Fitting a helical minibinder to a bacterial deaminase domain

The site posed a problem of mixed chemistry: exposed aromatic and aliphatic side chains, which favor burial, lay among charged groups that are costly to strip of water. It belonged to a bacterial CMP/dCMP-type deaminase domain-containing protein, and the binder had 93 residues. All structures and outcomes described here were computed, and none was measured in an assay.

Target: MITTQDYTYLERCVELAAIALEEGNEPFGSVLVSEGGDILFEDYNKISSGDPTKHPEFAIAQFASIHLSESERHHATVYTSGEHCPMCASAHGLAGLGRIVYASSSAQLREWRKEWGQKASNLKR

Starting binder: DVLEIIQILLLLVQIQLVVERAGREDPEAAQRRFRRLARELRRAIRRSRELSRRRKRRLLRLTRRYARHVGRGNVPQARRVARRIARAIRRPD

Folding the sequences together gives this model.
Amino acid sequence: MITTQDYTYLERCVELAAIALEEGNEPFGSVLVSEGGDILFEDYNKISSGDPTKHPEFAIAQFASIHLSESERHHATVYTSGEHCPMCASAHGLAGLGRIVYASSSAQLREWRKEWGQKASNLKR
Amino acid sequence: DVLEIIQILLLLVQIQLVVERAGREDPEAAQRRFRRLARELRRAIRRSRELSRRRKRRLLRLTRRYARHVGRGNVPQARRVARRIARAIRRPD
């Protein structure tokens, strides 16, 4: 169930997605939140740099692995504007990160991608 | 229901992506994509239980203005209207 507190973090993810778009990237943004509700890290898509792995969810997993204990990672929540791609999902699991909250579902994202002429299995963020 | 407002805002960002990229691809295809996604946006606004009647009317008028600028290829003005739509969605009653 999405709480009032979850709404605040998801709204931040949408703001980050808008920033990514303004910088010429895919519109994805993500926030890492501690068990206590502190924003520990936030990022947005930066693939316009030429690095196709510059996904905010991937950066979150790297940050968490470096800076948080195993317990802190397990109890943290990742908020994101869109569902993790396969690379980011693997990194999330490897880092032992906990709860994920999405603003848009995988099904909704796939439908929007059909409108843009991209194949559902060939996600580029 | 709180999530619906966030999803409407994200849909608006996705529509603006189509607008920003229109010059890089077939303009006619971009216009078709915009019209389809804009219909989804208007439907989401109409269905919302979180938006007052007054805000729905304002938002629907703004989406018409948005569509006019997009149809004319006026990306800077379309972007400005998209920001106004986002502010109107976020504003408390």
């Amino acid at each position: 169930m999405i709480t009032t507190q979850d709404y605040t973090y998801l709204e931040r993810c949408v703001e980050l997605a808008a920033i990514a778009l303004e910088e010429g990237n895919e519109p994805f943004g993500s926030v890492l939140v501690s068990e206590g509700g502190d924003i520990l890290f936030e990022d947005y898509n930066k693939i316009s740099s030429g690095d196709p792995t510059k996904h905010p969810e991937f950066a979150i997993a790297q940050f968490a692995s470096i800076h948080l204990s195993e317990s802190e990672r397990h109890h943290a929540t990742v908020y994101t504007s869109g569902e993790h791609c396969p690379m980011c999902a693997s990194a999330h699991g490897l880092a032992g990160l906990g709860r994920i909250v999405y603003a848009s579902s995988s099904a909704q994202l796939r439908e929007w991608r059909k409108e843009w002429g991209q194949k559902a299995s060939n996600l580029k963020r | 229901d709180v999530l619906e407002i966030i999803q409407i805002l994200l849909l608006l960002v996705q529509i603006q992506l189509v607008v920003e990229r229109a010059g890089r691809e077939d303009p006619e295809a971009a216009q078709r994509r915009f019209r389809r996604l804009a219909r989804e946006l208007r439907r989401a606004i109409r269905r919302s239980r979180e938006l007052s009647r007054r805000r729905k009317r304002r938002l629907l008028r703004l989406t018409r203005r948005y569509a006019r600028h997009v149809g004319r290829g006026n990306v800077p003005q379309a972007r400005r209207v998209a920001r106004r739509i986002a502010r109107a969605i976020r504003r408390p009653d």

At the start, the binder's first helix ran from target Y7, past S81 and A103, to L21, P27, W112 and W116. Binder R21, R83 and R90 formed salt bridges with target E26, E22 and E11, respectively. Each step changed the parent sequence, the highest-ranked design up to then, and was compared with it.

The first step, Q14M, ranked lower. Binder Q14, in the first helix, had rested against target W112 and W116. Methionine generally suits aromatic neighbors, but this variant could not be placed reliably, so no contacts could explain the loss.

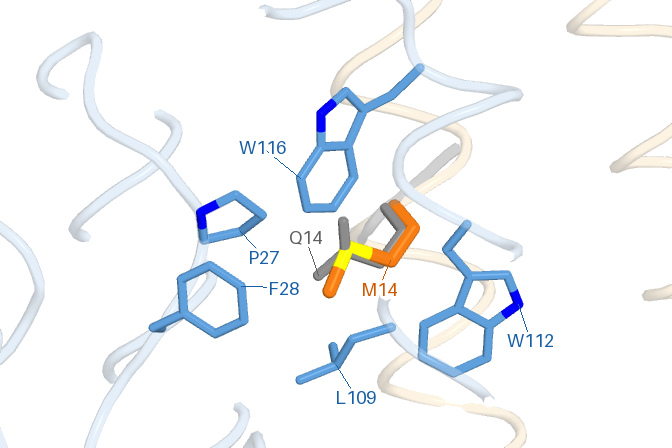
Q14M with target P27, F28, L109, W112 and W116, with the old side chain gray, the new one orange and target residues blue. These views use one predicted model apiece and draw its polar contacts as dashes; the description keeps to bonds found in a majority of the models.

L3I/L11Y left the prediction about level, and the parent sequence stayed. The binder docked differently: position 3, which had grazed target L10 and A103, now met W116, while the tyrosine lost the contact binder L11 had made with target W112.

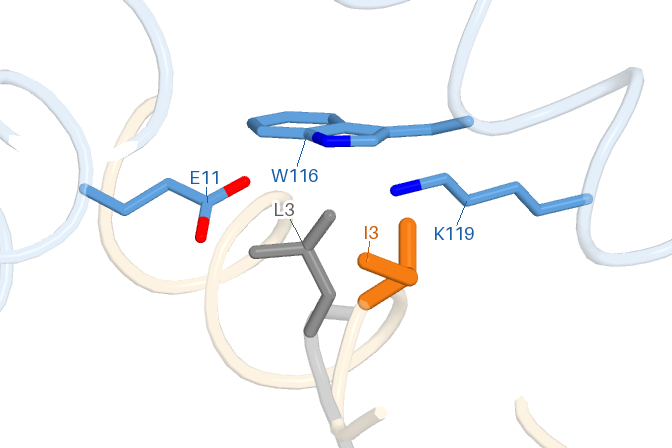
L3I with target E11, W116 and K119, the old binder overlaid on the new pose.

L10M/Q14M came out ahead in the prediction and became the parent sequence. Binder L10 had touched target S81, A103, S104 and W112; methionine kept S81 and W112 and reached V14. Binder M14 lay against both target tryptophans, as the glutamine had. The binder's Q7 hydrogen bond and R21 salt bridge were lost. Since Q14M alone had ranked lower, the flexible M10 probably mattered, either by itself or in partnership with M14.

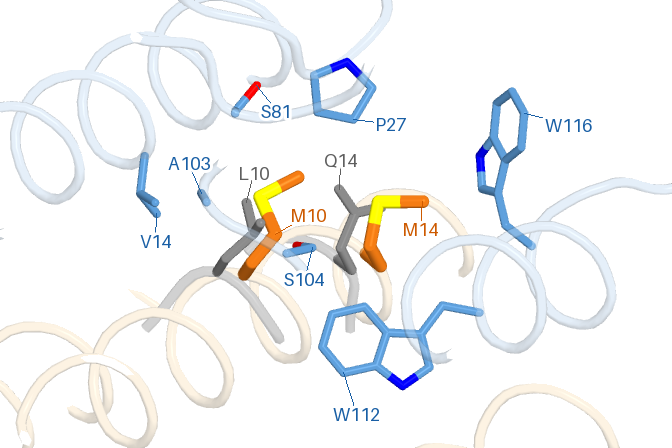
L10M/Q14M with target V14, P27, S81, A103, S104, W112 and W116.

The predicted effect of L3D/I6T was negative. Near the start of the first helix, binder L3 had covered target Y7, and I6 had covered target L10, E11 and A103. Neither polar replacement held a contact, and the binder moved elsewhere. Lost hydrophobic burial was a likely cause, though the two changes were not separated.

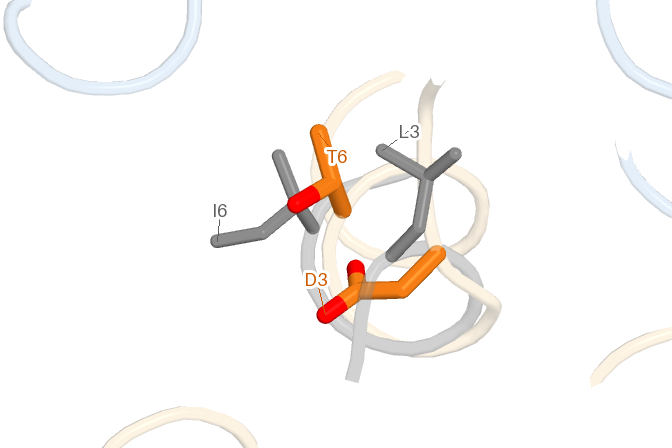
L3D/I6T, the old binder overlaid on the new pose, with no target residue near enough to draw.

L9N also ranked lower. Binder L9 had only brushed target V14, and asparagine made no lasting contact. The pose shifted, drawing binder R33 and L37 away from target E115. Asparagine's poor helix propensity may have mattered more than the small contact lost.

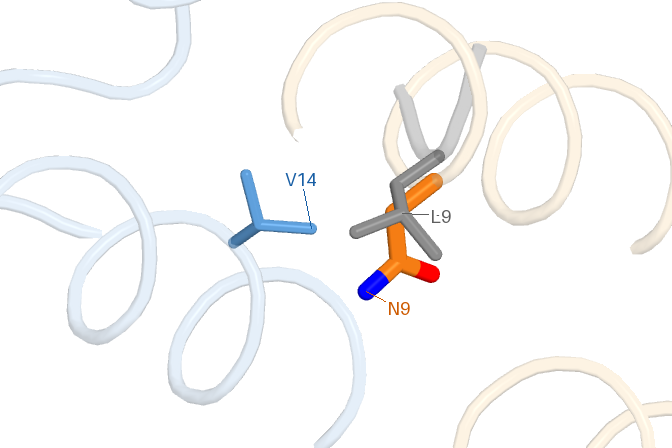
L9N beside target V14.

V18D was predicted to be helpful and was carried forward. Binder V18 had leaned on target W116, which the aspartate hardly reached. Meanwhile binder Q7 regained its hydrogen bond to the target A103 backbone, M10 reached target F28, and M14 reached target L109. The benefit may therefore have come from better seating of the helix.

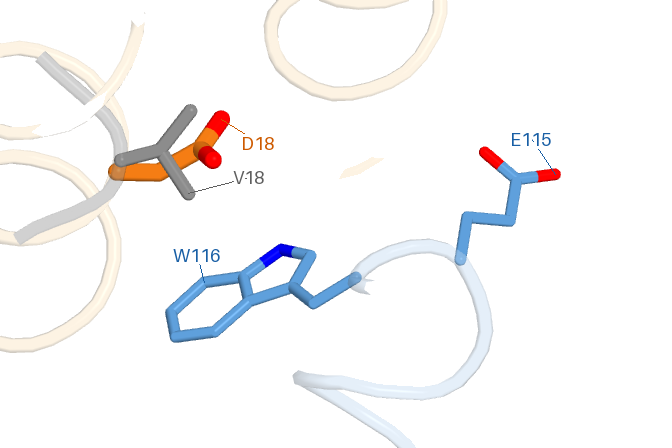
V18D with target E115 and W116.

Q7M came out behind in the prediction. Methionine could not reproduce the glutamine's hydrogen bond to the target A103 backbone, and it ended up among target A17, A18, L21 and P27 in a different pose. That directional bond had probably helped hold the helix in register.

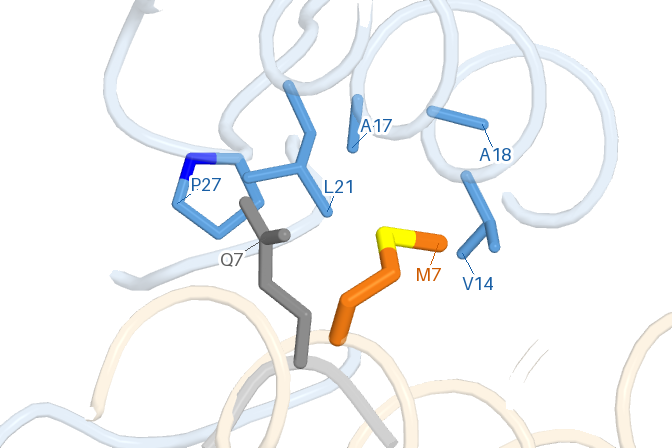
Q7M with target V14, A17, A18, L21 and P27, the old binder overlaid on the new pose.

M10T/M14F was expected to be a much weaker binder. Binder M10 had touched target F28, S81 and W112, and M14 had touched L109, W112, R113 and W116. In a new pose, threonine kept S81 and hydrogen-bonded to target S104, while phenylalanine landed on target Y7, L10, E11 and V14. A short branched side chain and a rigid ring together apparently could not replace the methionines.

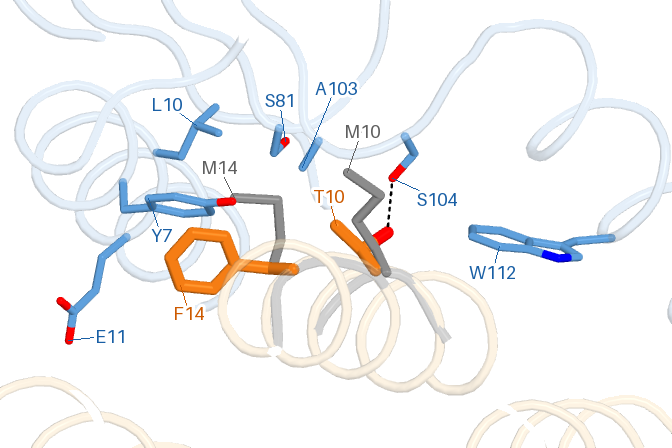
M10T/M14F with target Y7, L10, E11, S81, S104 and W112, the old binder overlaid on the new pose.

R21N/R33W ranked far lower. Binder R21 had paired with target E26, and R33, in the second helix, had lain along target E115 and W116. No dependable pose emerged. Removing positive charge beside these glutamates was a plausible cause, but neither change could be blamed individually.

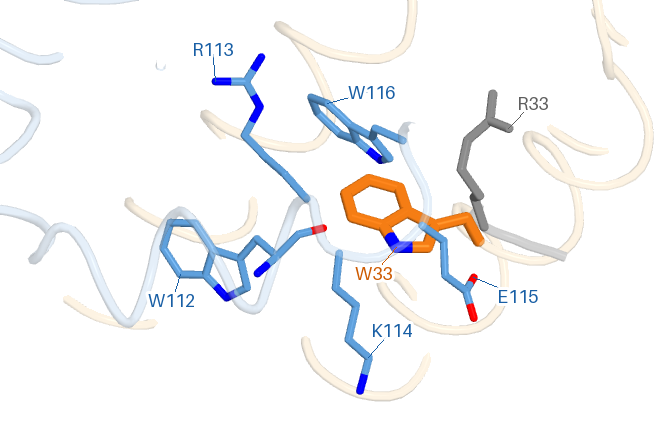
R33W with target W112, R113, K114, E115 and W116, the variant overlaid on the earlier pose.

The reversion M10L had a strongly negative predicted effect. Of the methionine's partners, target F28, S81 and W112, leucine retained only S81, and the binder reoriented. With binder M14 present, the longer, unbranched side chain seemed to fit better here.

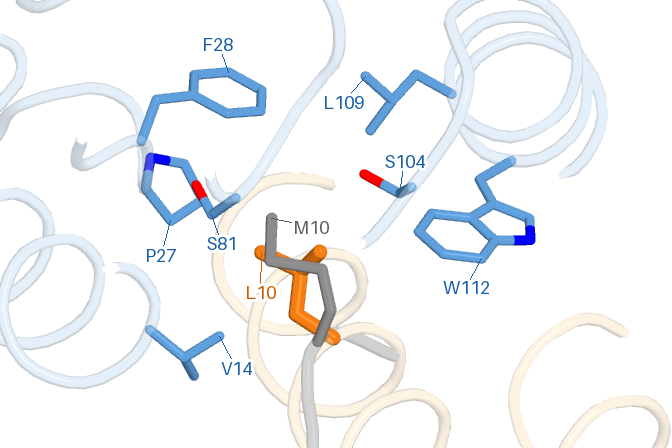
M10L with target V14, P27, F28, S81, S104, L109 and W112.

L17R ranked higher and became the parent sequence. Arginine preserved the leucine's contacts with target L21, P27 and W116 and added a salt bridge to target E26. Its aliphatic stem could do the leucine's job while its tip reached the acid, which apparently outweighed the like charge of nearby target R113.

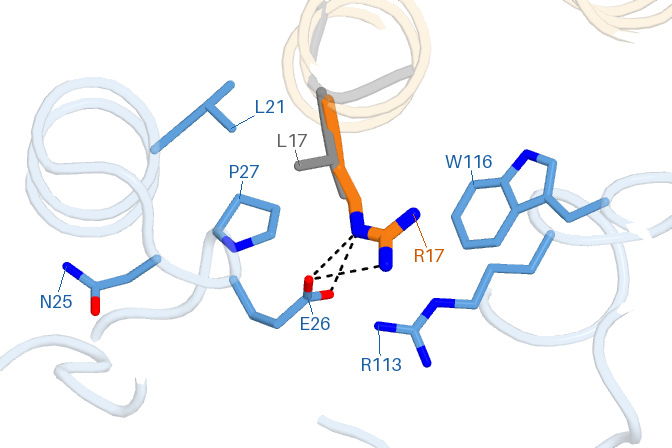
L17R with target L21, N25, E26, P27, R113 and W116.

L11Q/L37M fell far behind in the prediction. Both binder leucines had touched target W112. The glutamine stayed there, but the methionine, in the second helix, moved to target W116. As the pose shifted, binder R36 and E40 lost their hydrogen bonds to the target K114 backbone and W112, respectively.

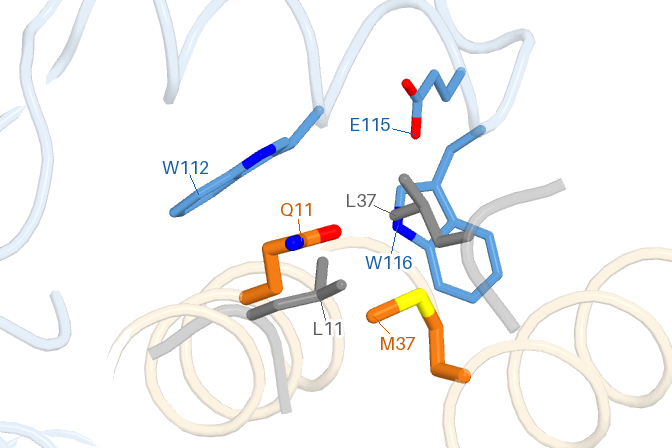
L11Q/L37M with target W112, E115 and W116.

L11Q alone was also predicted to be very harmful, so L37M was not needed for such a loss. Glutamine still touched target W112, but the binder shifted and its M14 and L37 left that ring. A polar amide probably supported this hydrophobic cluster poorly. Leucine was not necessarily unique, since tyrosine had been tolerated alongside L3I, albeit in another pose.

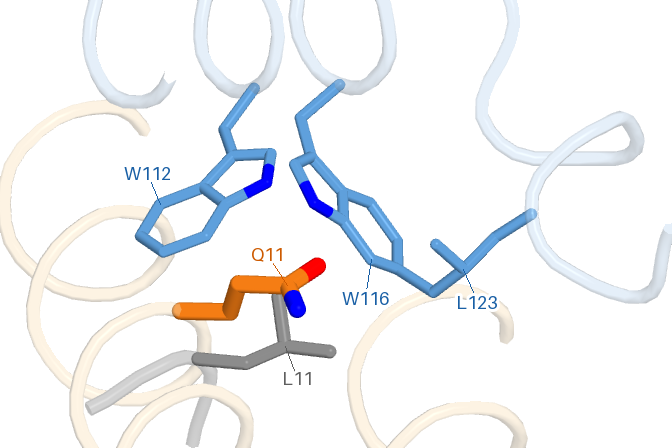
L11Q with target W112, W116 and L123.

I15Y/A22R ranked much lower. Neither first-helix position had been in regular contact with the target. Tyrosine now met target W112 and arginine skimmed W116, but in the shifted pose binder M10 lost W112 and M14 lost target R113.

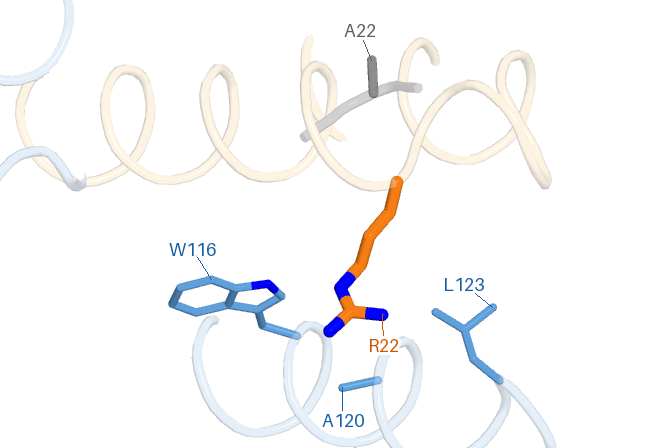
A22R with target W116, A120 and L123, the old binder overlaid on the new pose.

By itself, I15Y still had a large negative predicted effect. The ring only grazed target W112, while binder M10 lost target F28 and W112 and M14 again lost R113. Added bulk beside the interface seemed to unseat the methionines.

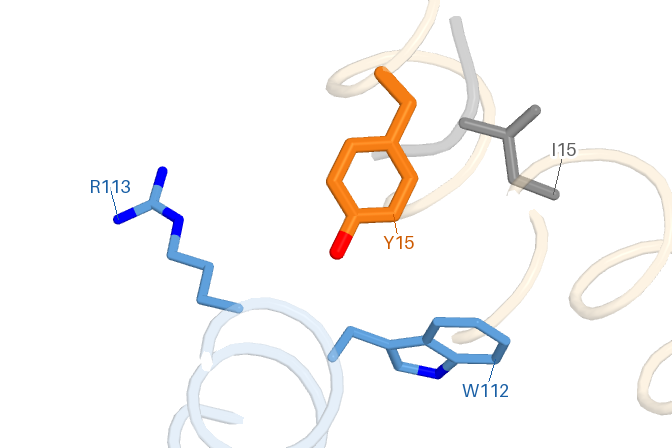
I15Y with target W112 and R113, the old binder overlaid on the new pose.

V70F was predicted to be harmful. This third-helix position made no persistent target contact with either side chain, so the interface offered no explanation.

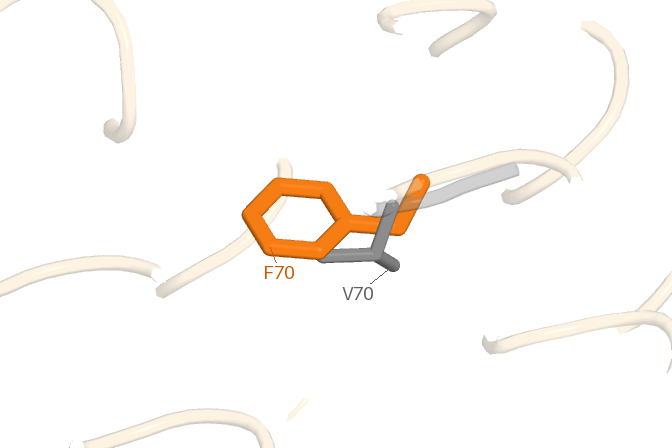
V70F, with no target residue near enough to draw.

I6M/R17E was expected to bind far more weakly. In a shifted pose, methionine kept the isoleucine's contacts with target L10 and E11 and gained V14, but lost Y7 and A103. Glutamate kept the arginine's nonpolar contacts and paired with target R113, yet put a like charge beside target E26. That suggested E26 was the better partner, although I6M may have shared the blame.

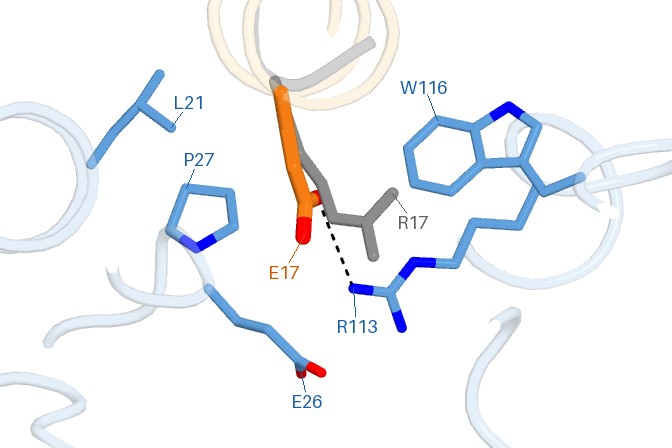
R17E with target L21, E26, P27, R113 and W116.

Q16W came out far behind in the prediction. Binder Q16 had rested on target L21, and the tryptophan variant had no trustworthy placement. The indole may have been too large, but there were no contacts to confirm it.

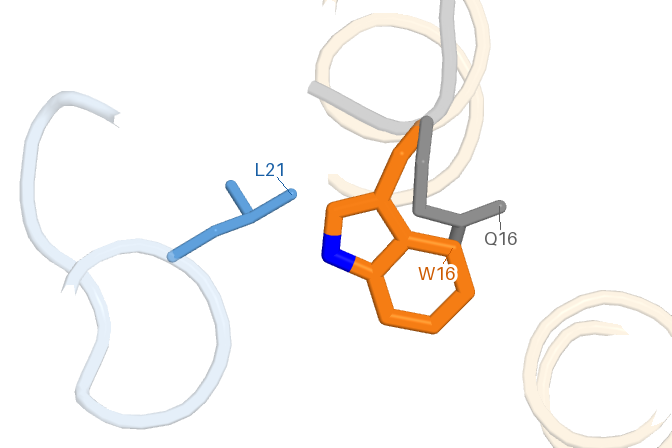
Q16W beside target L21, the variant overlaid on the earlier pose.

The double reversion M10L/D18V ranked lower. Leucine kept target V14 and S81 but exchanged F28 and W112 for A103 and S104. Valine still touched target W116, without the hydrogen bond that binder D18 made to it in this parent sequence. The loss agreed with the earlier steps at both positions.

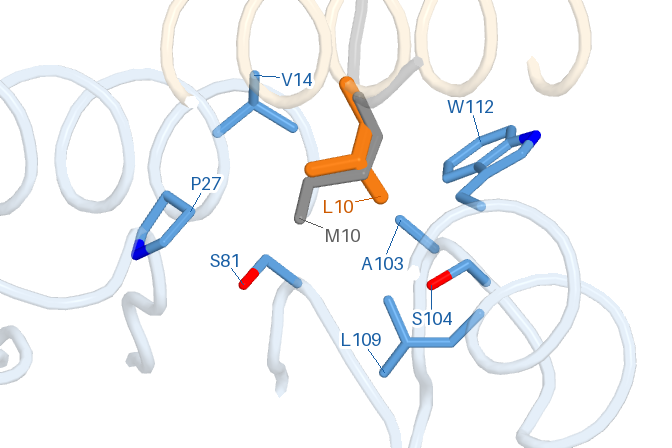
M10L with target V14, P27, S81, A103, S104, L109 and W112.

The best design overall carried L10M/Q14M/L17R/V18D. It ranked far higher than the start, and its interface was predicted with confidence.

Final binder: DVLEIIQILMLLVMIQRDVERAGREDPEAAQRRFRRLARELRRAIRRSRELSRRRKRRLLRLTRRYARHVGRGNVPQARRVARRIARAIRRPD

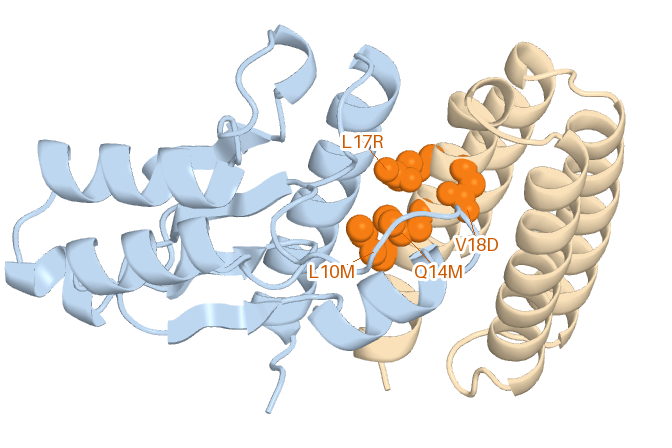
The whole final complex, with the target pale blue, the binder pale orange and the side chains that differ from the start as orange spheres.

The predictions favored a first helix with flexible hydrophobic side chains at its center: binder M10 against target V14, F28, S81 and W112, paired with M14 against target L109, W112 and R113. They also favored leucine over glutamine at binder position 11, beside target W112, and nonpolar residues at binder positions 3, 6 and 9, although 3 and 6 were never made polar separately.

Around that center, the preferred polar residues were binder Q7 for the target A103 backbone, D18 beside target W116, and R17, covering target L21 and P27 while joining binder R21 at target E26. Binder R33, R36, L37 and E40 supported the region from target W112 to W116. The predictions argued against large aromatics at binder positions 15, 16 and 70, against leucine at 10 when methionine occupied 14, and, less certainly, against removing or reversing the positive charge facing the target's glutamates.